Q: The target is a thioredoxin domain-containing protein from Bacteroidota: MQPKTEKITVKSLDGNTLNLMDIYRGKPLLILFFNIHCLGCVGRAIPLAYDYLQEFKDLNVVAIHTTFGKEMISKDDILNLFTMKELPFPIYFDIEKTNYETFECEGTPHWILLDKEGNPTRSIFGSQDGSQTRLIYALEELTRESE

The starting design is a 94-residue minibinder: RLRRKIERAARAFERLERELAEAGRRSPELRRKGEKLLRRLGDGEPAAEVMRDFSEEVDDKRVILAAARILFEAAIYPPEEMEILQEIIEEAAQ

A model of the two together, with the target as the first chain:
Amino acid sequence: MQPKTEKITVKSLDGNTLNLMDIYRGKPLLILFFNIHCLGCVGRAIPLAYDYLQEFKDLNVVAIHTTFGKEMISKDDILNLFTMKELPFPIYFDIEKTNYETFECEGTPHWILLDKEGNPTRSIFGSQDGSQTRLIYALEELTRESE
Amino acid sequence: RLRRKIERAARAFERLERELAEAGRRSPELRRKGEKLLRRLGDGEPAAEVMRDFSEEVDDKRVILAAARILFEAAIYPPEEMEILQEIIEEAAQ
């Protein structure tokens, strides 16, 4: 049984350090771990995350960019992914892969679903149809409970 | 809304899936290699490394060329990987 998540410390695109649980405690949260050079992330997971945000009432979505190796990824690199440089959901930088490692991510894209109590209810690696079917089922279950 | 790089990358991923599925209908071995390619790219492995391995394991130069071009046209990779993709394209086109 995974412990309740108390702290998710990240950097904003402007370089400010914050704890996501200060914002999302008491709310369902889908976290997408991604890398900007990952085709499955940019070409599939980010569009899917936006679709889930639109489809599931009361669901919150954030993405955490994980840097591997010597990459130096800027705010502008993230903003340039999107038309008019507007984010489809909040995007943050991990701090030296701390959250990636804490949630035991298997690579990118990786999805973590937290319920309203902060319990990690799903940890899913990848963007393929099988993994997304499992994620969708979990999202339906979680948001139905909020009726 | 979601945007030019995202749309280009999404289209590239869909095109790649379609190309490899079509190629896989010709050969069970090619289908297996194509599925492996898609898994590695979806798992965030470097495209240059993934495509180099694919090009060494597959005899079908048309599939190699199509896949490498799709990845190159997605234009999400750092310069050193784009250079390797271009080399693979040139080799497959000969």

How does it sit on the target?

A: Every structure and outcome here reflects a computed prediction, not a laboratory measurement. The binder's N-terminal loop lays L2 and I6 against a hydrophobic patch around target P47 and F82. On helix 1, A9 meets target V42, A10 meets G43, F13 lies against L39 and R44, and E17 forms a salt bridge with that arginine. Binder D43, ending helix 2, rests on target F125, while binder I76 and P78 reach target L39 and H37 from a later loop.

Q: What happens with L38->A/I76->R in the binder?

A: Predicted affinity falls sharply, so the starting design stays. Binder I76 originally covers target L39, while L38 has no stable target contact. The mutant cannot be placed reliably. A charge beside the target's leucine may be unfavorable, but shortening L38 could also disturb the binder's fold.

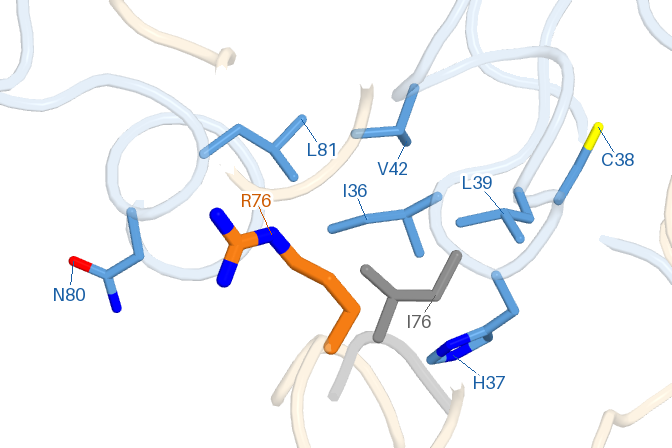
I76->R near target H37, L39 and V42, with the old side chain gray, the new one orange and target residues blue. Dashes in these pictures mark polar contacts in a single prediction; only those that persist from model to model count as bonds in the text.

Q: And R4->Q/A10->L?

A: This mutant underperforms badly in silico and is dropped. No dependable binding arrangement emerges. Binder R4 only grazes the target beforehand, whereas A10 sits against target G43, where leucine plausibly lacks room.

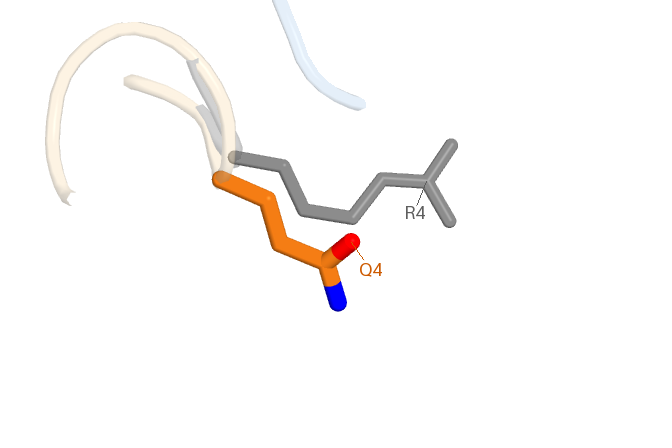
R4->Q, with no target residue near enough to draw.

Q: What about R3->N/Y77->F?

A: The modelled interface improves, making this the best design so far. Binder N3 keeps arginine's contacts with target F82 and T83 and adds hydrogen bonds to both. Binder F77 settles against target L39, which tyrosine only brushes, perhaps because a ring without a hydroxyl suits leucine. Either substitution could be responsible.

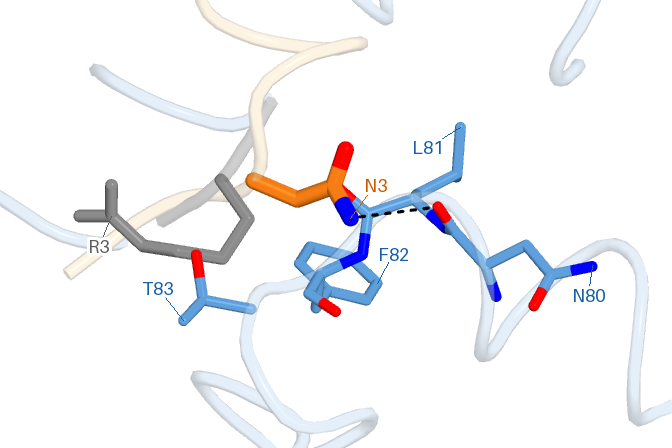
R3->N beside target N80, L81, F82 and T83.

Q: How does A9->I/G42->M/D43->Y compare with that?

A: Predicted binding is essentially unchanged, and nothing is carried forward. Binder position 9 still touches target V42, M42 reaches target Q128, and Y43 extends its contact from target F125 to G126 and Q128. Contacts lost by binder L2 and I6 may offset these gains.

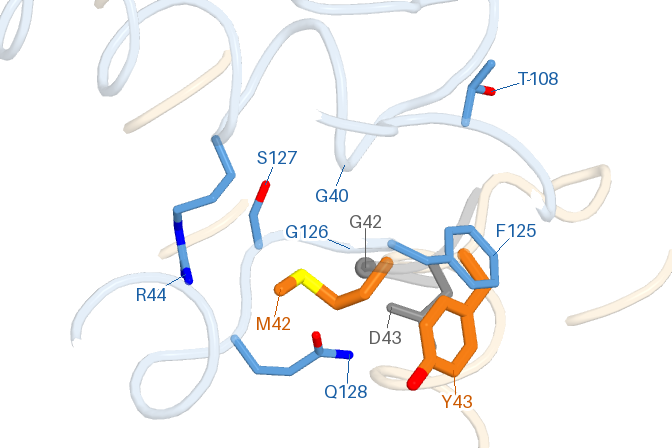
D43->Y and G42->M near target F125, G126, S127 and Q128.

Q: What does A9->N/F13->Y/G42->A do?

A: It is predicted to bind more tightly and becomes the best design so far. Binder N9 and Y13 keep their predecessors' partners. Where G42 only skims the surface, A42 forms a backbone hydrogen bond with target S127 and touches Q128. The binder shifts, and its K5 backbone pairs with that of target T83. Alanine may steady the end of helix 2, though its effect is not isolated.

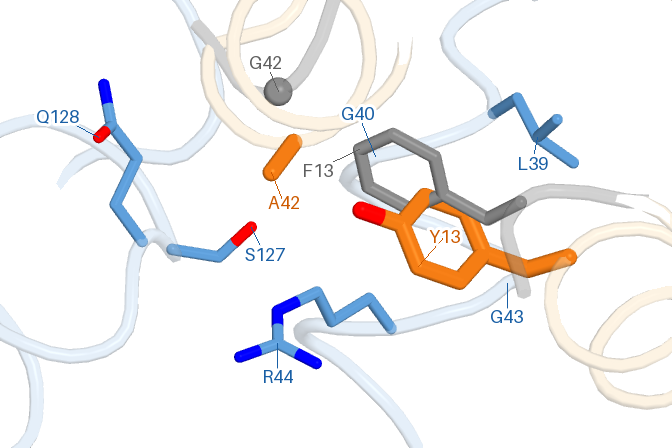
G42->A and F13->Y with target L39, R44, S127 and Q128.

Q: And K5->R/D43->S?

A: The modelled interface deteriorates greatly, so neither is kept. In the best design so far, binder D43 hydrogen-bonds to target Q128 and the S127 backbone; serine makes only glancing contacts here. Binder position 5 also trades its bond with target T83 for one with N80. Both changes may cost something.

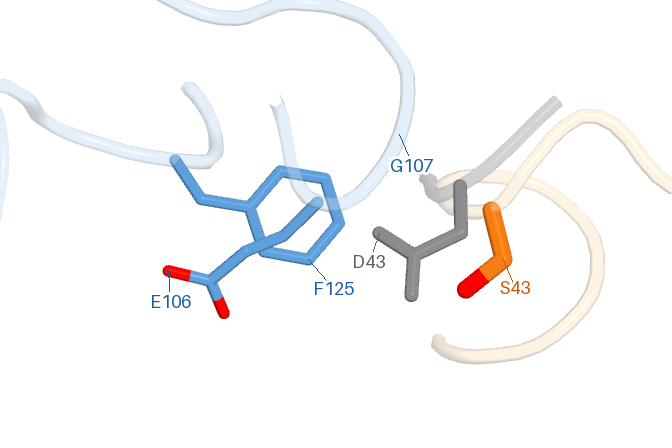
D43->S near target E106, G107 and F125, with the old binder overlaid on the new pose.

Q: How does A10->L/A42->S/F77->Y fare?

A: It is predicted to impair binding severely and is set aside. With no reliable placement, the fate of binder A42's bond to target S127 and F77's contact with target L39 is unclear. Both mutants containing L10 fare poorly, consistent with crowding near target G43, but neither changes it alone.

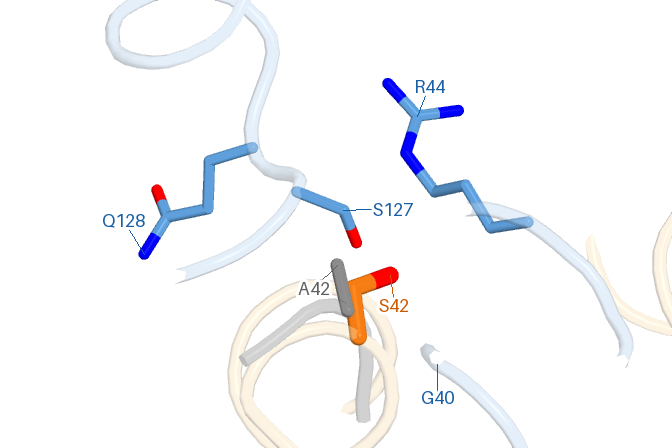
A42->S overlaid on the earlier pose, near target G40, R44, S127 and Q128.

Q: What about E7->L/L38->M?

A: Predicted affinity rises, and both substitutions join the best design so far. Binder E7 hardly reaches target T83, whereas L7 nestles against target P47 and F82. Replacing a charge with a hydrophobic side chain at this patch is the likely benefit. Binder position 38 has no stable target contact either way, though an indirect contribution is possible.

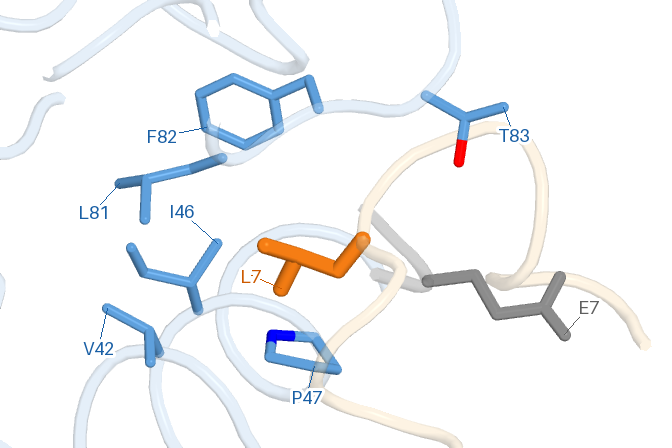
E7->L among target I46, P47, L81, F82 and T83.

Q: What follows from R4->V/F77->A?

A: The mutant performs about equally in silico and is not adopted. Binder V4 rests against target T83 and M84, replacing R4's backbone bond to T83. Binder A77 loses the ring's contact with target L39, while I76 gains one with target V42. Either the ring is dispensable or the gains compensate.

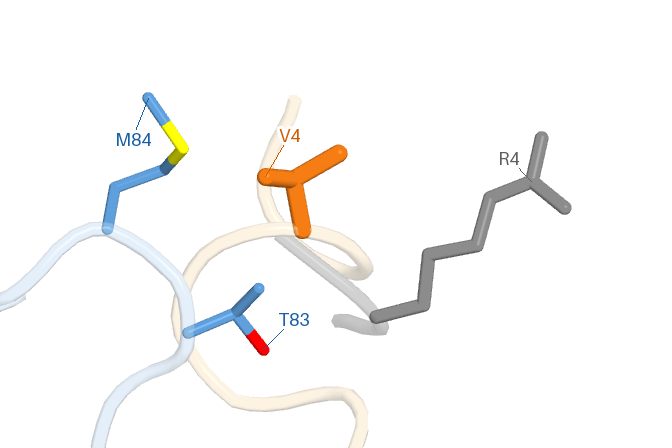
R4->V beside target T83 and M84.

Q: And N9->D/L41->R?

A: It is predicted to bind far more weakly, so both are discarded. Beforehand, binder N9 lies against target V42 and the L41 backbone hydrogen-bonds to target G40. The mutant has no trustworthy pose. New charges may be hard to accommodate in such close quarters, where they would have to shed water.

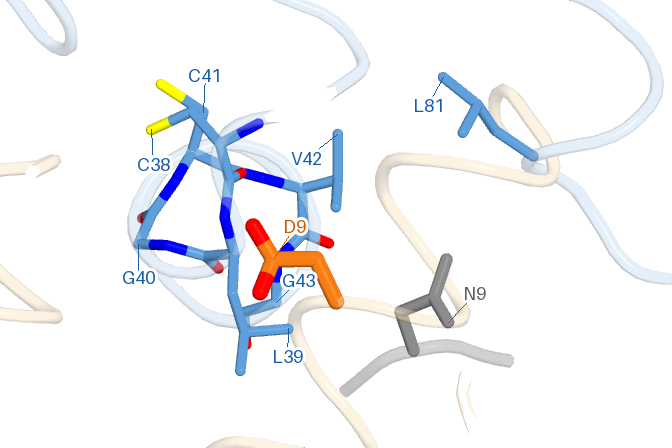
N9->D overlaid on the earlier pose, near target L39, V42, G43 and L81.

Q: How about R8->S/Y13->S/F77->I?

A: Predicted affinity falls steeply, and the best design so far stands. There, binder R8 hydrogen-bonds to the target's N80 backbone, Y13 spans target L39, G43 and R44, and F77 also meets L39. Serines probably cannot reach as far, but the mutant's placement is too uncertain to show what is lost.

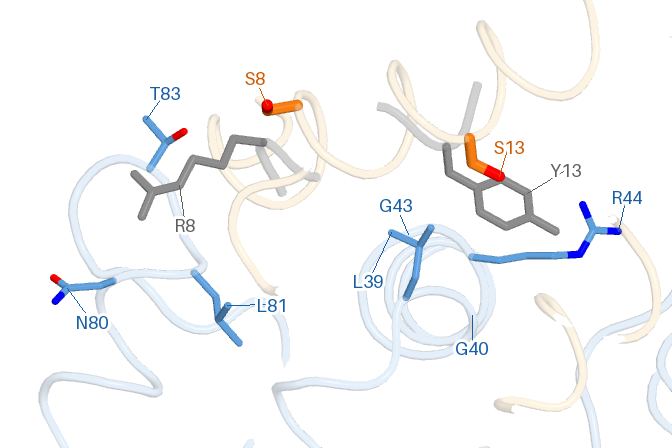
Y13->S and R8->S with target L39, G43, R44 and N80.

Q: What happens with R4->F/A42->G?

A: The pair underperforms by a wide margin in silico and is dropped. Binder F4 loses the backbone bond to target T83. Binder G42 retains a bond to target S127 but leaves Q128, and neighboring D43 loses its bond to the S127 backbone. Glycine's flexibility may loosen this segment, though position 4 could matter too.

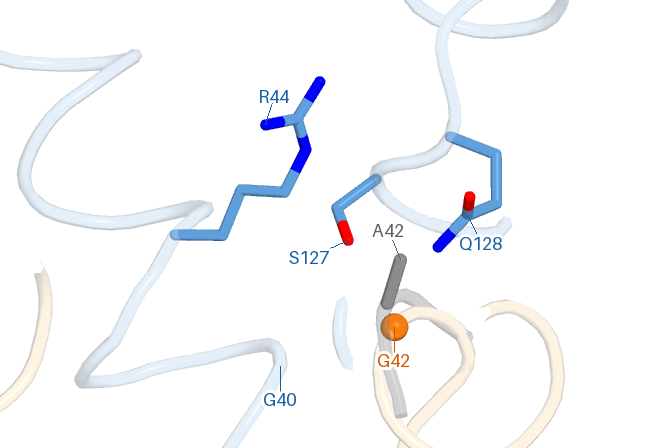
A42->G near target G40, R44, S127 and Q128.

Q: And D43->H/F77->S?

A: The modelled interface deteriorates markedly, and neither is retained. Binder H43 touches target F125 and G126 but lacks aspartate's hydrogen bonds to S127 and Q128. Binder S77 gives up target L39. Since an earlier mutant tolerates alanine at 77, position 43 is the likelier cause.

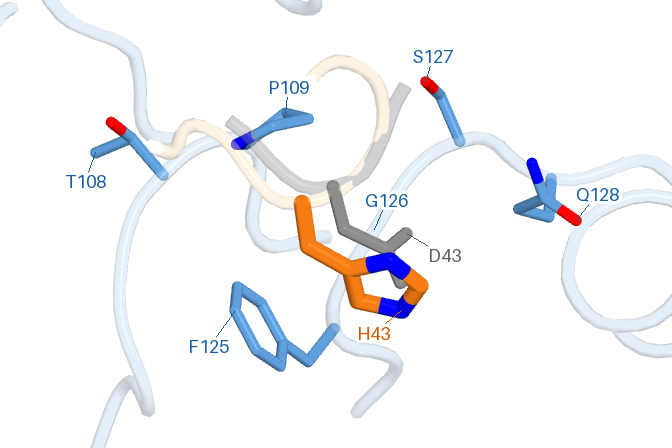
D43->H beside target F125, G126, S127 and Q128.

Q: What does D43->A/P78->N give?

A: Much weaker predicted binding, so it is set aside. Binder N78 touches target H37 as proline does. Binder A43 still meets target F125, but its methyl group cannot hydrogen-bond, which may explain the decline. Nearby, binder R39 loses target Q128 and binder L41 loses its bond to target G40.

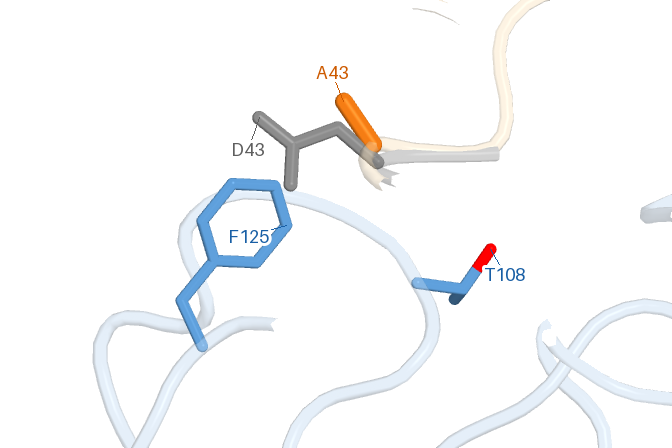
D43->A near target T108 and F125, with the old binder overlaid on the new pose.

Q: How does D43->S/G44->M do?

A: It is predicted to impair binding greatly and is not kept. Binder M44 reaches target N35, F68 and T108, where glycine offers little. However, S43 lacks aspartate's hydrogen bonds, and binder L41 and A42 lose their backbone pairing with the target. The added surface apparently cannot replace that network.

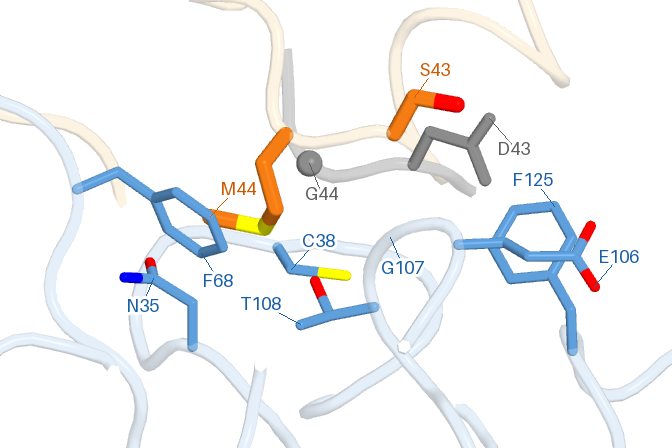
D43->S/G44->M near target N35, F68, T108 and F125, with the old binder overlaid on the new pose.

Q: What about Y13->E/D43->Q?

A: Predicted affinity falls a long way, leaving the best design so far unchanged. Binder E13 forms a salt bridge with target R44, which tyrosine lies against, but the binder sits differently and Q43 leaves target F125, S127 and Q128. An attractive charge pair need not mean a better interface overall.

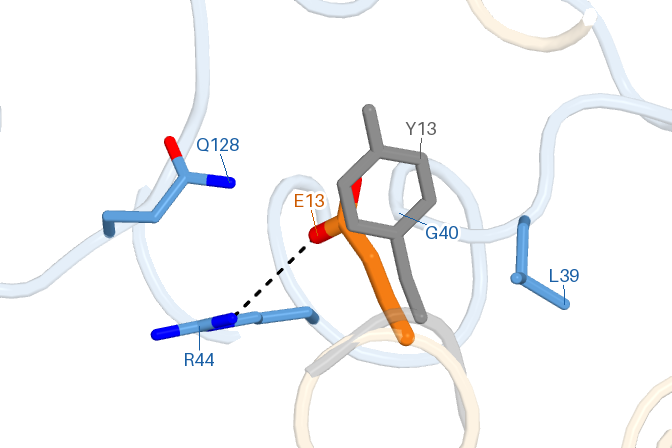
Y13->E near target L39, G40, R44 and Q128, with the old binder overlaid on the new pose.

Q: And L7->G/D43->S?

A: This mutant is expected to bind much more weakly and is discarded. Glycine removes binder L7's contact with target P47 and F82. Binder S43 keeps target F125 and a hydrogen bond to Q128, but not the bond to S127. Losses at both sites probably contribute.

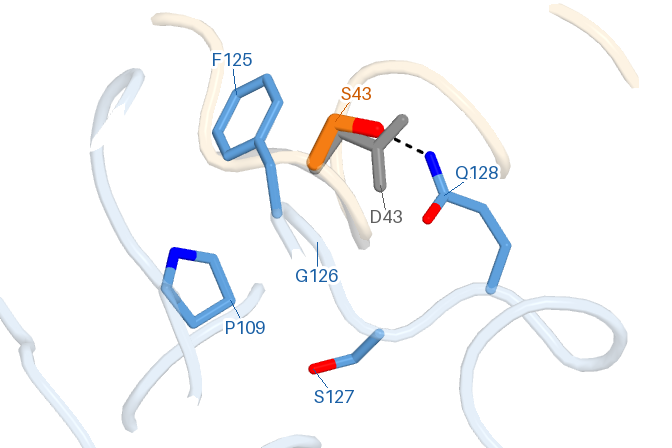
D43->S with target P109, F125, S127 and Q128.

Q: What happens with N9->F/F77->W?

A: It strongly underperforms in silico, so neither is carried forward. Binder F9 still touches target V42, and W77 adds target H37 to L39. Elsewhere, binder Y13 loses target G43 and binder D43 loses its bond to target S127. The larger rings may nudge the binder out of position, but the contacts do not clearly explain so large a drop.

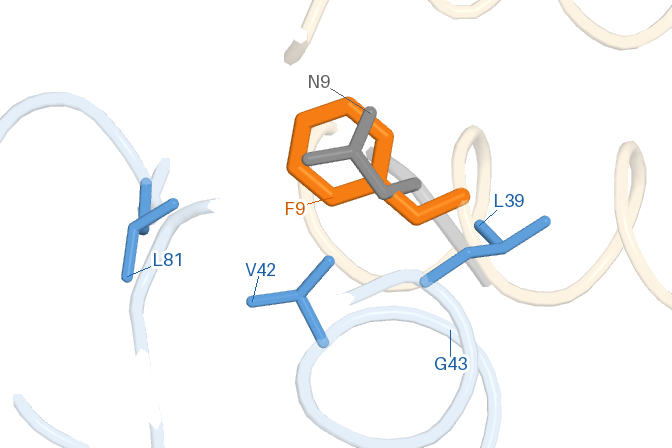
N9->F among target L39, V42, G43 and L81.

Q: Which design is best overall?

A: The one carrying R3->N/E7->L/A9->N/F13->Y/L38->M/G42->A/Y77->F. Its interface is confidently modelled, and it far outperforms the start in silico. Its sequence is: RLNRKILRNARAYERLERELAEAGRRSPELRRKGEKLMRRLADGEPAAEVMRDFSEEVDDKRVILAAARILFEAAIFPPEEMEILQEIIEEAAQ

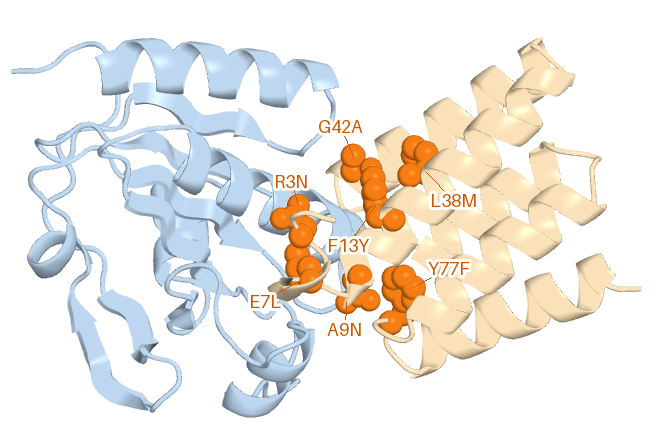
The final complex, with the target pale blue, the binder pale orange and side chains that differ from the start as orange spheres.

Q: What does this target want from a binder?

A: The predictions favor hydrophobic side chains at binder positions 6 and 7, against the target's P47 and F82 patch, with nearby backbone bonds to T83. Around target L39 they favor an aromatic residue at binder 13 and a hydrophobic one at 76. Phenylalanine suits 77 but appears less essential.

At the end of helix 2, they favor alanine at 42 and aspartate at 43, engaging target S127 and Q128, with the binder's L41 backbone bonded to target G40. Once that network is present, every mutant replacing D43 is predicted to bind far more weakly, although tyrosine is tolerated in an earlier background.

They argue against leucine at binder 10, new charges at 9, 41 or 76, glycine at 7 or 42, serine at 13, and large rings at 9 and 77 together. Because every mutant combines substitutions, each of these preferences remains an inference.